# Shaping a nanobody against a CHRD domain

Our story began at a proline, whose rigid ring lay in a target strand just ahead of a glycine- and threonine-rich loop. The target was a CHRD domain-containing protein from Spirosomataceae, and the binder was a nanobody.

Target sequence: MKNLLTLAVLLVGLTFASCKKDEVASSDVAFMAMLSGSEEVPAVTTTATGMFDGVYNKDTKILTYTITYSGITPTAWHIHKAAKGATGGVIFPLGTTFSSPFKSATVALTAEQETDLMAGNYYVNIHSAKSASGEIRGQLLKQ

Starting nanobody: QVQLQESGGGLVQAGGSLRLSCAASGNIDSINFIGWYRQAPGKEREFVAAIYKDGGTEYADSVKGRFTISRDNAKNTVYLQMNSLKPEDTAVYYCASDSSPYWGQGTQVTVSS

In silico complex, binder last:
């Protein structure tokens, strides 16, 4: 219906405040990791860059994400647990198909994993032949 | 829409072997990966192994060389072959996928010393 576009556009912004209770995604939390070689441990000299854009739904416990990258040929990529400046084990593999953009989702997080995600204790790492332990890295941070 | 069922756990002596099964049913074509995870008492659930639609596999460092994940398409089943088992491998093992992302009851593996 062509003329209802005005209603949808105008109501999304404000009238949905009163009757949008079913449309509000109250459980969604945005996360982002900006990936660079300077964030690696130890730091890696590279012009490669990447971005991990995630939406975590607290009701479903699923992190849905898009990965983009440039200037790197990935051989592996993962979400790991460690504070910035430290290294840690794999929490979620991100797959063996390397494309940019790449869209996927995790399995459901446990309560402990949700706590770590919310606290910024996870990082995204992309490995390459140039740097087998990781070429670009970034903490996965709540937005 | 996809259901996964773990089986094959049990008691085994250290150095022994065990094979876990993750049987899939429903819309199998929607599955991009099936992964194994485990949780020992008092520890966080951790990644063990995954197999992807393209046949790629991934393993946690602690199990590389000892565990093998594989798929039997005729039976719609993913297997985790666990060799050279250690007491540290004692845990409840779960399978999950992108199309069945929630945890079942799991299957208990107990490795006696």
């Amino acid at each position: 219906m062509k003329n209802l576009l005005t209603l949808a556009v105008l109501l999304v912004g404000l009238t949905f405040a009163s009757c949008k209770k079913d449309e509000v995604a109250s459980s969604d939390v945005a996360f982002m990791a900006m990936l660079s070689g300077s964030e690696e441990v130890p730091a890696v000299t590279t012009t490669a860059t990447g971005m991990f854009d995630g939406v975590y739904n607290k009701d479903t416990k699923i992190l849905t994400y898009t990965i983009t990258y440039s200037g790197i040929t990935p051989t592996a990529w993962h979400i790991h647990k460690a504070a910035k400046g430290a290294t840690g084990g794999v929490i979620f593999p991100l797959g063996t198909t390397f494309s940019s953009p790449f869209k996927s989702a995790t399995v459901a997080l446990t309560a402990e994993q949700e706590t770590d995600l919310m606290a910024g204790n996870y990082y995204v790492n992309i490995h390459s032949a140039k740097s087998a332990s990781g070429e670009i890295r970034g903490q996965l941070l709540k937005q | 829409q996809v259901q996964l069922q773990e089986s094959g756990g049990g008691l085994v002596q250290a150095g022994g072997s065990l094979r876990l099964s993750c049987a899939a049913s429903g819309n199998i074509d929607s599955i991009n990966f099936i992964g194994w995870y485990r949780q020992a008492p008092g520890k966080e659930r951790e990644f063990v192994a995954a197999i992807y639609k393209d046949g790629g596999t991934e393993y946690a460092d602690s199990v590389k060389g000892r565990f093998t994940i594989s798929r039997d398409n005729a039976k719609n089943t993913v297997y985790l072959q666990m060799n050279s088992l250690k007491p540290e491998d004692t845990a409840v093992y779960y399978c999950a996928s992108d199309s069945s992302p929630y945890w079942g009851q799991g299957t208990q593996v107990t490795v006696s010393s």

We will number each chain sequentially, without an antibody scheme. Every structure and binding effect here was computed, and only experiments could confirm them.

In the starting model, the binder's Phe47 rested on that proline, the target's Pro93. CDR2 met the target's Gly95 to Thr97, while the binder's Phe33, Tyr37, Ala96 and Trp103 gathered around the target's Val107. This design was our first running best.

## G56I/Y102F

The binder's Gly56, in CDR2, grazed the target's Thr96, and Tyr102, in CDR3, had no steady partner. The binder bearing G56I/Y102F was predicted to stick far worse than the running best. It found no reliable pose. Isoleucine may have strained a turn suited to glycine, though neither mutation was tested alone.

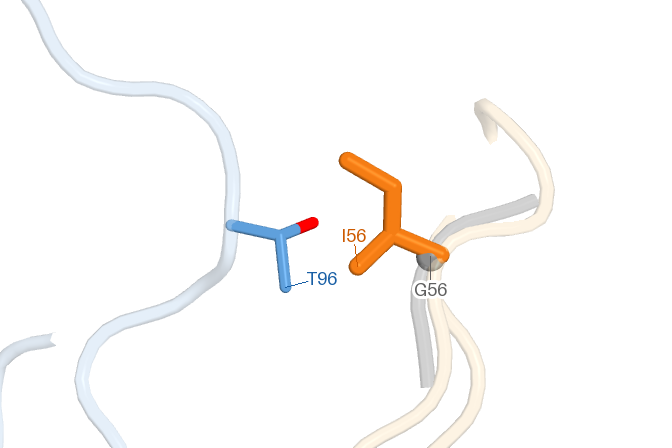
G56I overlaid on the earlier pose near Thr96, with the old side chain gray, the new one orange and target residues blue. Here and below, any dashes link polar atoms that lie close in one sampled model; only those that persist from model to model count as bonds in the text.

## Y52H

In CDR2, Tyr52 lay against the target's Gly95 and Thr96 and hydrogen-bonded to the Gly95 backbone. Carrying Y52H, the binder formed a much weaker predicted interaction than the running best. Its placement became uncertain, suggesting that the smaller, more polar ring could not cover this loop as tyrosine had.

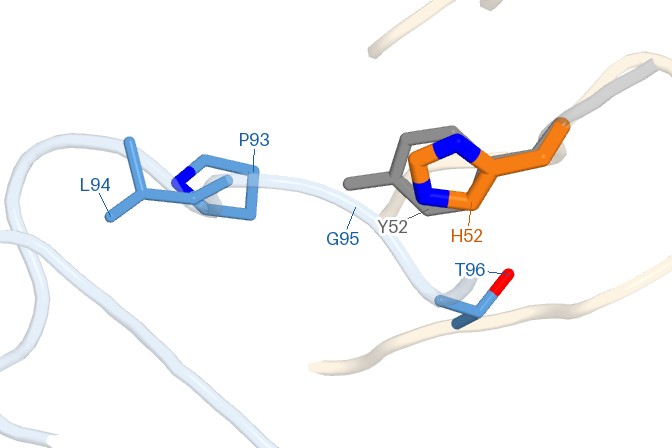
Y52H overlaid on the earlier pose, beside target residues Pro93 to Thr96.

## I28T

Ile28, in CDR1, had no lasting contact with the target. Think of I28T as a large predicted upgrade over the running best. Threonine made no lasting contact either, so the contacts did not explain the gain, though a polar side chain may have suited the loop better. This variant became the running best.

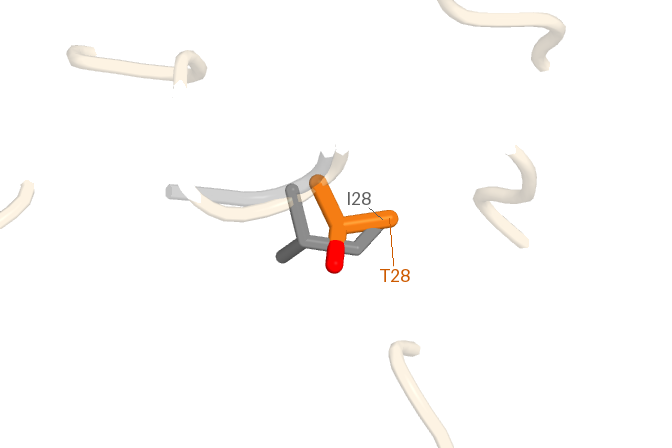
I28T, with no target residue near enough to draw.

## F33W/Y102M

Phe33, in CDR1, leaned on the target's Val107. By now the binder's Tyr102 touched the target's Ala108 and hydrogen-bonded to its Thr60 backbone. The binder bearing F33W/Y102M was predicted to stick better than the running best, and both mutations were carried forward.

The pose shifted. Trp33 lay on the target's Pro93 and Leu94 and bonded to the Pro93 backbone, while Met102 only brushed Val107. The binder's Asn32 and Tyr37 gained hydrogen bonds to the target's Thr97 and Ile91 backbone, respectively. Its Tyr52 gained packing on Pro93 but lost the Gly95 bond. Tryptophan's broad ring and NH donor plausibly suited this strand, but the credit belonged to the pair.

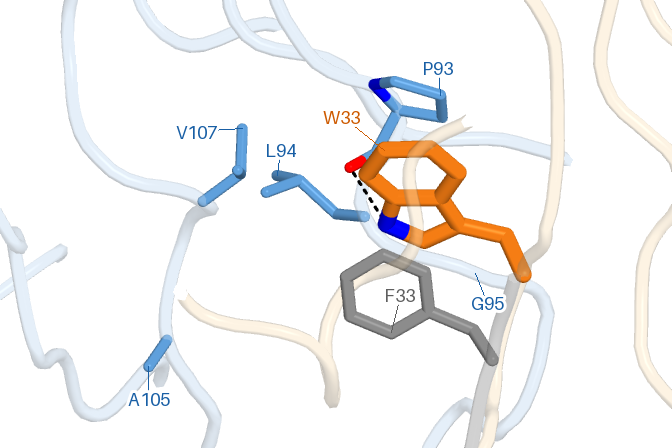
F33W among the target's Pro93, Leu94, Gly95, Ala105 and Val107.

## Y52S/D98S

Tyr52 now covered the target's Pro93, Gly95 and Thr96, while Asp98, in CDR3, skimmed its Ser104 and Ala105. Carrying Y52S/D98S, the binder formed a far weaker modelled interaction than the running best. Ser52 hydrogen-bonded to Thr96 but no longer reached Pro93, and Ser98 stayed peripheral. The new bonds may have been poor payment for an aromatic ring, although losing the aspartate could also have mattered.

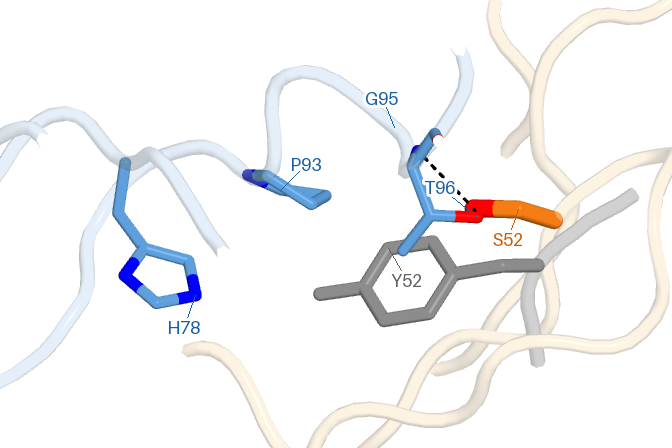
Y52S near the target's His78, Pro93, Gly95 and Thr96.

## D98T/P101A

In CDR3, Asp98 lightly touched the target's Ser104 and Ala105, and Pro101 shared a backbone hydrogen bond with its Ala108. Think of D98T/P101A as a steep predicted downgrade from the running best. Both new residues made only glancing contact, and the Ala108 bond vanished. The pose moved, also costing Trp33 its bond to the target's Pro93. A changed CDR3 shape may have unsettled the wider interface.

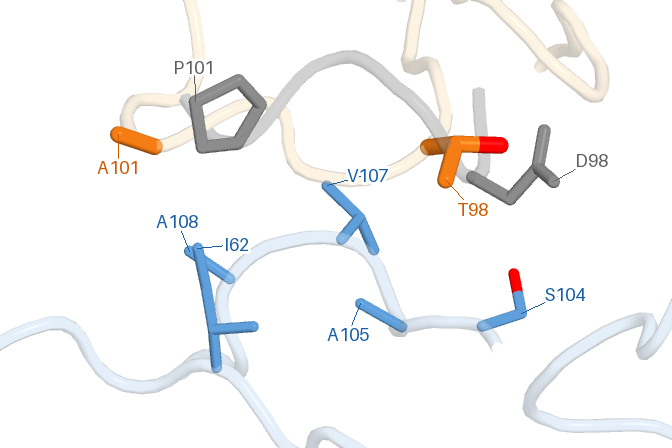
D98T/P101A beside the target's Ile62, Ser104, Ala105, Val107 and Ala108.

## N32Y/S97I

Asn32, in CDR1, bonded to the target's Thr97 and rested on its Phe102, while Ser97, in CDR3, grazed its Val107. The binder bearing N32Y/S97I was expected to stick much worse than the running best. Tyr32 kept those partners and added the target's Gly95, while Ile97 made little contact. However, the pose shifted and Trp33 left Pro93 for the target's Ala105 to Val107. The added bulk seemingly bought local contacts at the expense of overall fit.

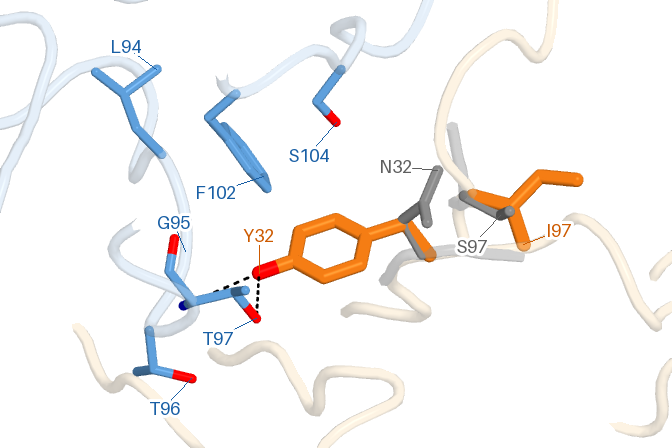
N32Y/S97I near the target's Gly95, Thr97, Phe102 and Ser104, with the old binder overlaid on the new pose.

## N32L/E58N

The binder's Asn32 hydrogen-bonded to the target's Thr97, and Glu58, in CDR2, to its His78. Carrying N32L/E58N, the binder formed a far weaker predicted interaction than the running best. No dependable pose emerged. Leucine's side chain cannot hydrogen-bond, and asparagine is shorter than glutamate and uncharged, so either link might have failed.

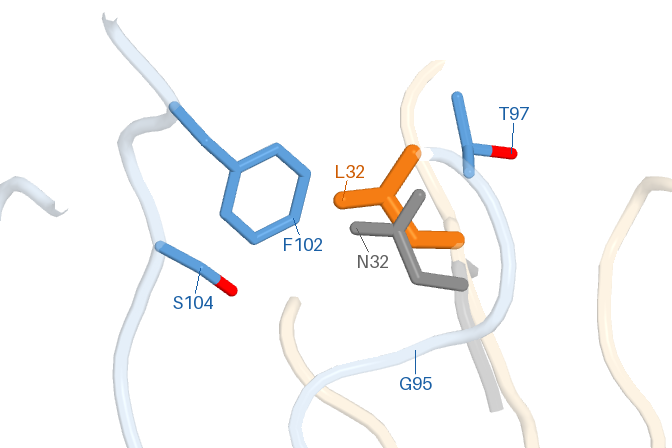
N32L near the target's Gly95, Thr97, Phe102 and Ser104.

## W33S/A50T

Trp33 held the target's Pro93 and Leu94, and Ala50, in CDR2, just reached Pro93. Think of W33S/A50T as a major downgrade from the running best in predicted binding. The model could not place this variant with confidence. Serine presumably left the proline uncovered, and branched threonine may have crowded it.

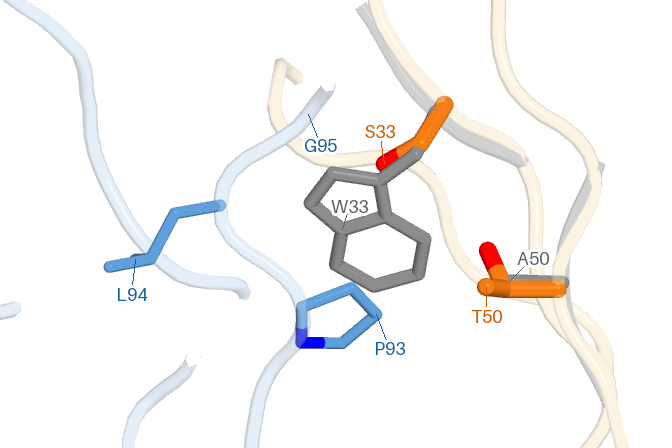
W33S/A50T overlaid on the earlier pose, by the target's Pro93, Leu94 and Gly95.

## S97F/P101S

Ser97 brushed the target's Val107, and Pro101 bonded through its backbone to the target's Ala108. The binder bearing S97F/P101S was predicted to stick far worse than the running best. Phe97 gained no real packing, and Ser101 lost the Ala108 bond. The binder's Ser99 found a backbone bond to the target's Thr106, but Asn32 let go of Thr97, apparently an unfavorable trade.

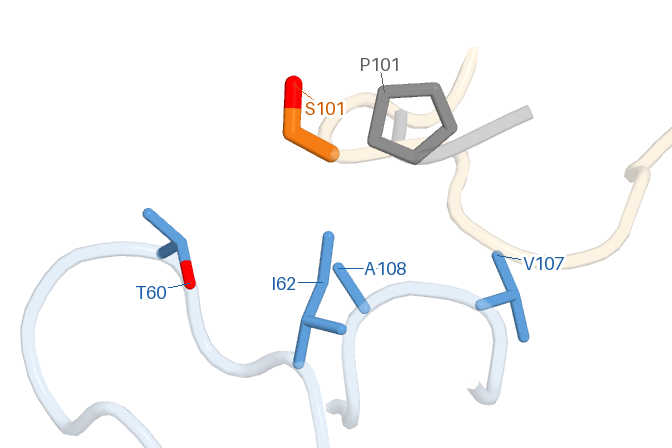
P101S near the target's Thr60, Ile62, Val107 and Ala108.

## D54H/S97N

Asp54, in CDR2, nestled against the target's Thr96 and hydrogen-bonded to it, while Ser97 skimmed its Val107. Carrying D54H/S97N, the binder formed a much weaker computed interaction than the running best. Its docking was unresolved. A compact carboxylate may have suited the threonine hydroxyl better than a ring, though Asn97 could share the blame.

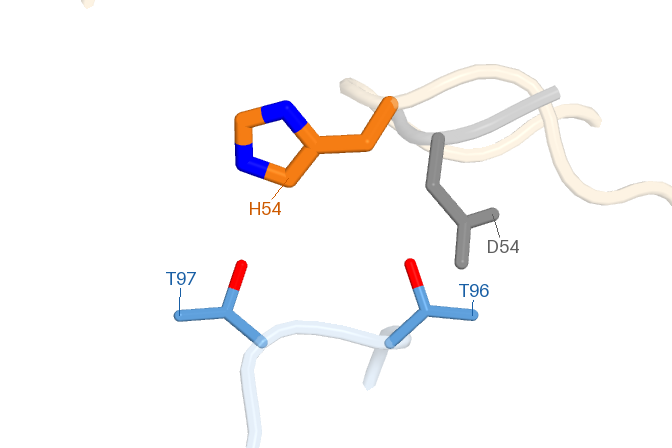
D54H beside the target's Thr96 and Thr97.

## P101N/M102Y

Pro101 made its backbone bond with the target's Ala108, and Met102 hardly reached the target's Val107. Think of P101N/M102Y as a predicted upgrade over the running best. Asn101 kept the bond and added packing on the target's Ile62. The restored Tyr102 settled on Ala108, and the binder's Ala96 met Val107. Together they probably seated CDR3 more snugly on this nonpolar patch, and the variant became the running best.

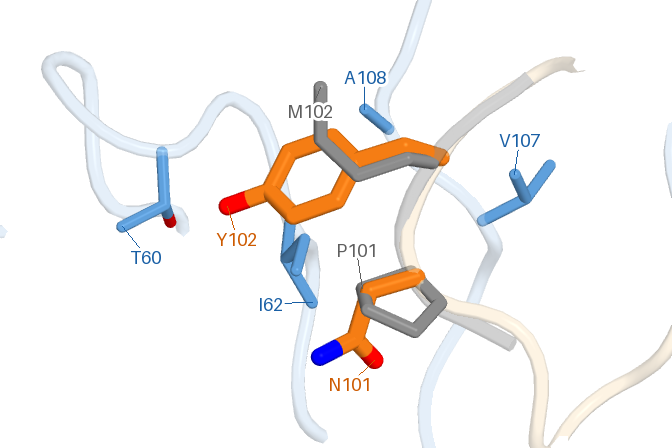
P101N/M102Y against the target's Thr60, Ile62, Val107 and Ala108.

## Y52H/D54Q

The binder's Tyr52 spanned the target's Pro93, Gly95 and Thr96, and Asp54 bonded to that same threonine. The binder bearing Y52H/D54Q was expected to stick much worse than the running best. No convincing pose remained. Histidine had already been costly alone, so glutamine's share was unclear.

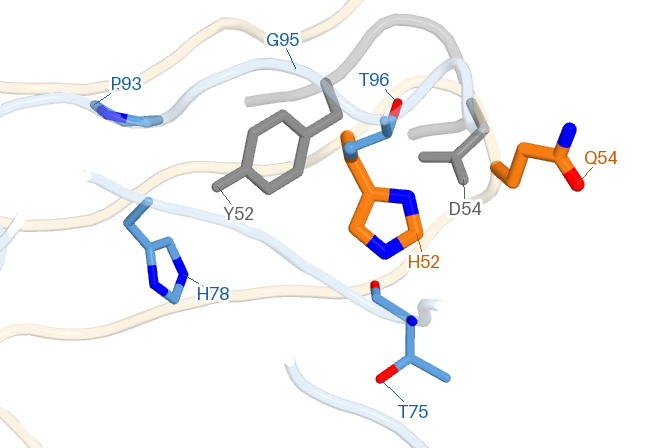
Y52H/D54Q near the target's His78, Pro93, Gly95 and Thr96.

## W33M/N101M

Trp33 lay on the target's Pro93 and bonded to its backbone, while Asn101 engaged the target's Ile62 and Ala108. Carrying W33M/N101M, the binder formed a far weaker predicted interaction than the running best. Met33 moved to the target's Val107 and Met101 to its Thr60. The pose slid toward the starting contacts, losing the hydrogen bonds of the binder's Asn32 and Tyr37. The flexible methionines apparently could not hold the newer arrangement.

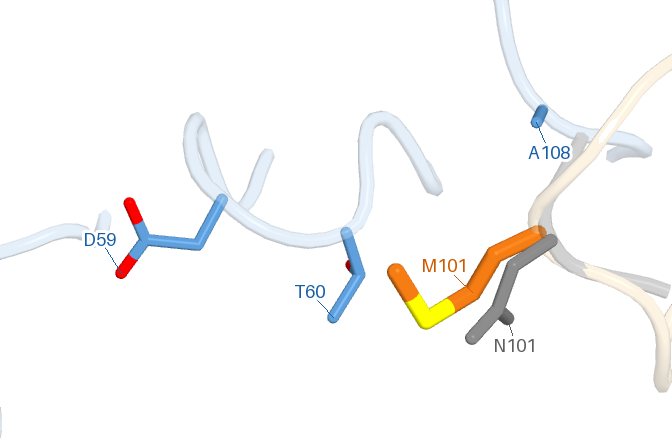
N101M near the target's Asp59, Thr60 and Ala108, with the old binder overlaid on the new pose.

## A50K/K53V

In CDR2, Ala50 grazed the target's Pro93, and Lys53 had no regular partner. Think of A50K/K53V as a large predicted downgrade from the running best. The complex had no trustworthy pose. A long, charged lysine may have fitted badly beside the proline, although valine's effect was not separated.

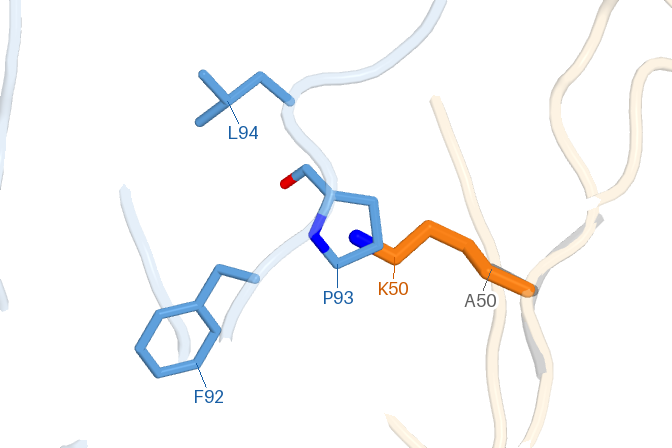
A50K overlaid on the earlier pose, by the target's Phe92, Pro93 and Leu94.

## D98Q

The binder's Asp98 made only faint contact with the target's Ser104 and Ala105. The binder bearing D98Q was predicted to stick far worse than the running best. Glutamine touched the same residues just as faintly, leaving the loss unexplained. Aspartate's charge, or its influence on CDR3 shape, may have mattered.

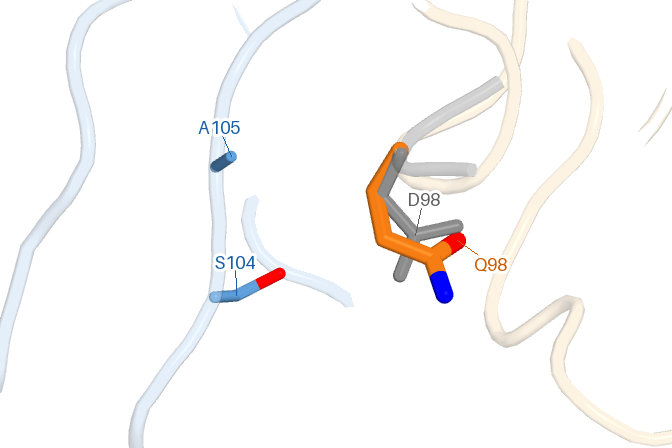
D98Q beside the target's Ser104 and Ala105.

## S97L/D98Y

Ser97 and Asp98 skirted the target's Val107, Ser104 and Ala105. Carrying S97L/D98Y, the binder formed a much weaker modelled interaction than the running best. It settled into no clear pose, perhaps because this part of CDR3 needed short, polar side chains.

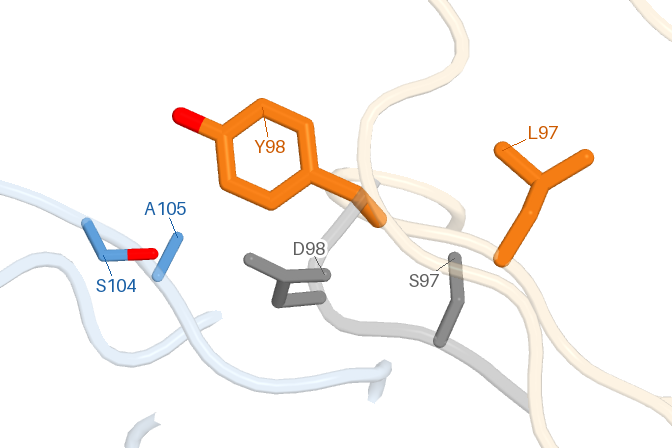
S97L/D98Y near the target's Ser104 and Ala105.

## W33Y/Y102A

The binder's Trp33 gripped the target's Pro93, and Tyr102 rested on the target's Ala108. Think of W33Y/Y102A as a sharp predicted downgrade from the running best. Its position on the target was uncertain. Tyrosine lacks tryptophan's ring NH and alanine offers little surface, so either contact could have suffered.

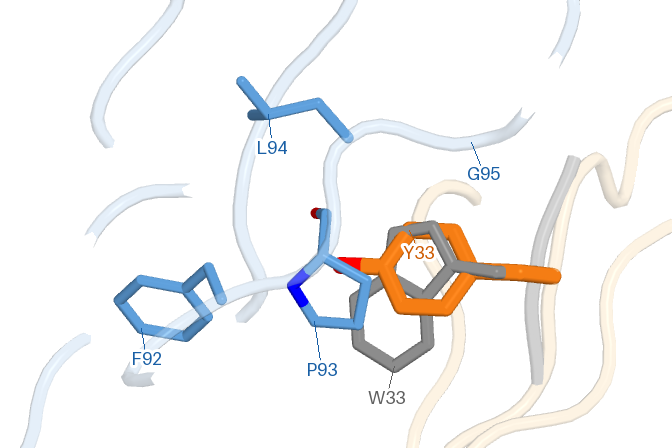
W33Y overlaid on the earlier pose, near target residues Phe92 to Gly95.

## What this target wants

The best design carried I28T/F33W/P101N, with Tyr102 restored. Its interface was confidently modelled, and its predicted binding was far better than at the start.

Final nanobody: QVQLQESGGGLVQAGGSLRLSCAASGNTDSINWIGWYRQAPGKEREFVAAIYKDGGTEYADSVKGRFTISRDNAKNTVYLQMNSLKPEDTAVYYCASDSSNYWGQGTQVTVSS

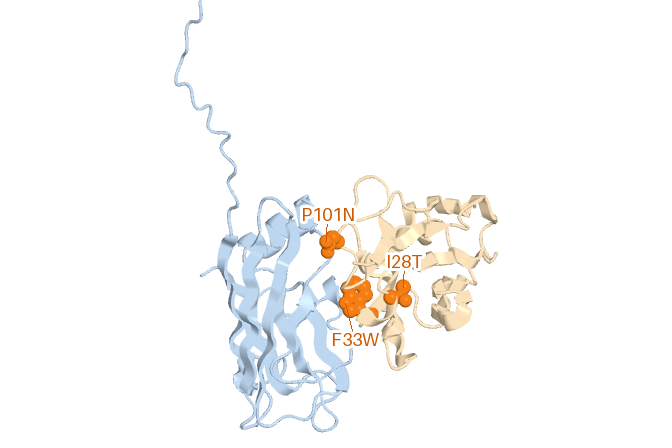
The final complex, with the target pale blue, the binder pale orange and side chains differing from the start as orange spheres.

The predictions favored aromatic cover for the target's Pro93, supplied by the binder's Trp33, Phe47 and Tyr52, with tryptophan also bonding to the backbone. Around it they favored polar partners: the binder's Asn32 for the target's Thr97, Asp54 for Thr96, and Glu58 for His78. On the target's Ile62, Val107 and Ala108, the preferred arrangement used Asn101, Tyr102 and Trp103, with backbone bonds to Ala108. The framework's Tyr37 bond to the target's Ile91 and Glu44 salt bridge to its Lys81 also contributed contacts, but these positions were never mutated.

The predictions also favored Thr28 and Asp98 in the binder, despite little or no contact. They argued against shrinking Trp33 or Tyr52, replacing the polar partners, or enlarging positions 50, 56 and 97, though most of that evidence came from paired mutations. New contacts were generally not worth seeking at the cost of those around the target's Pro93 and Ala108.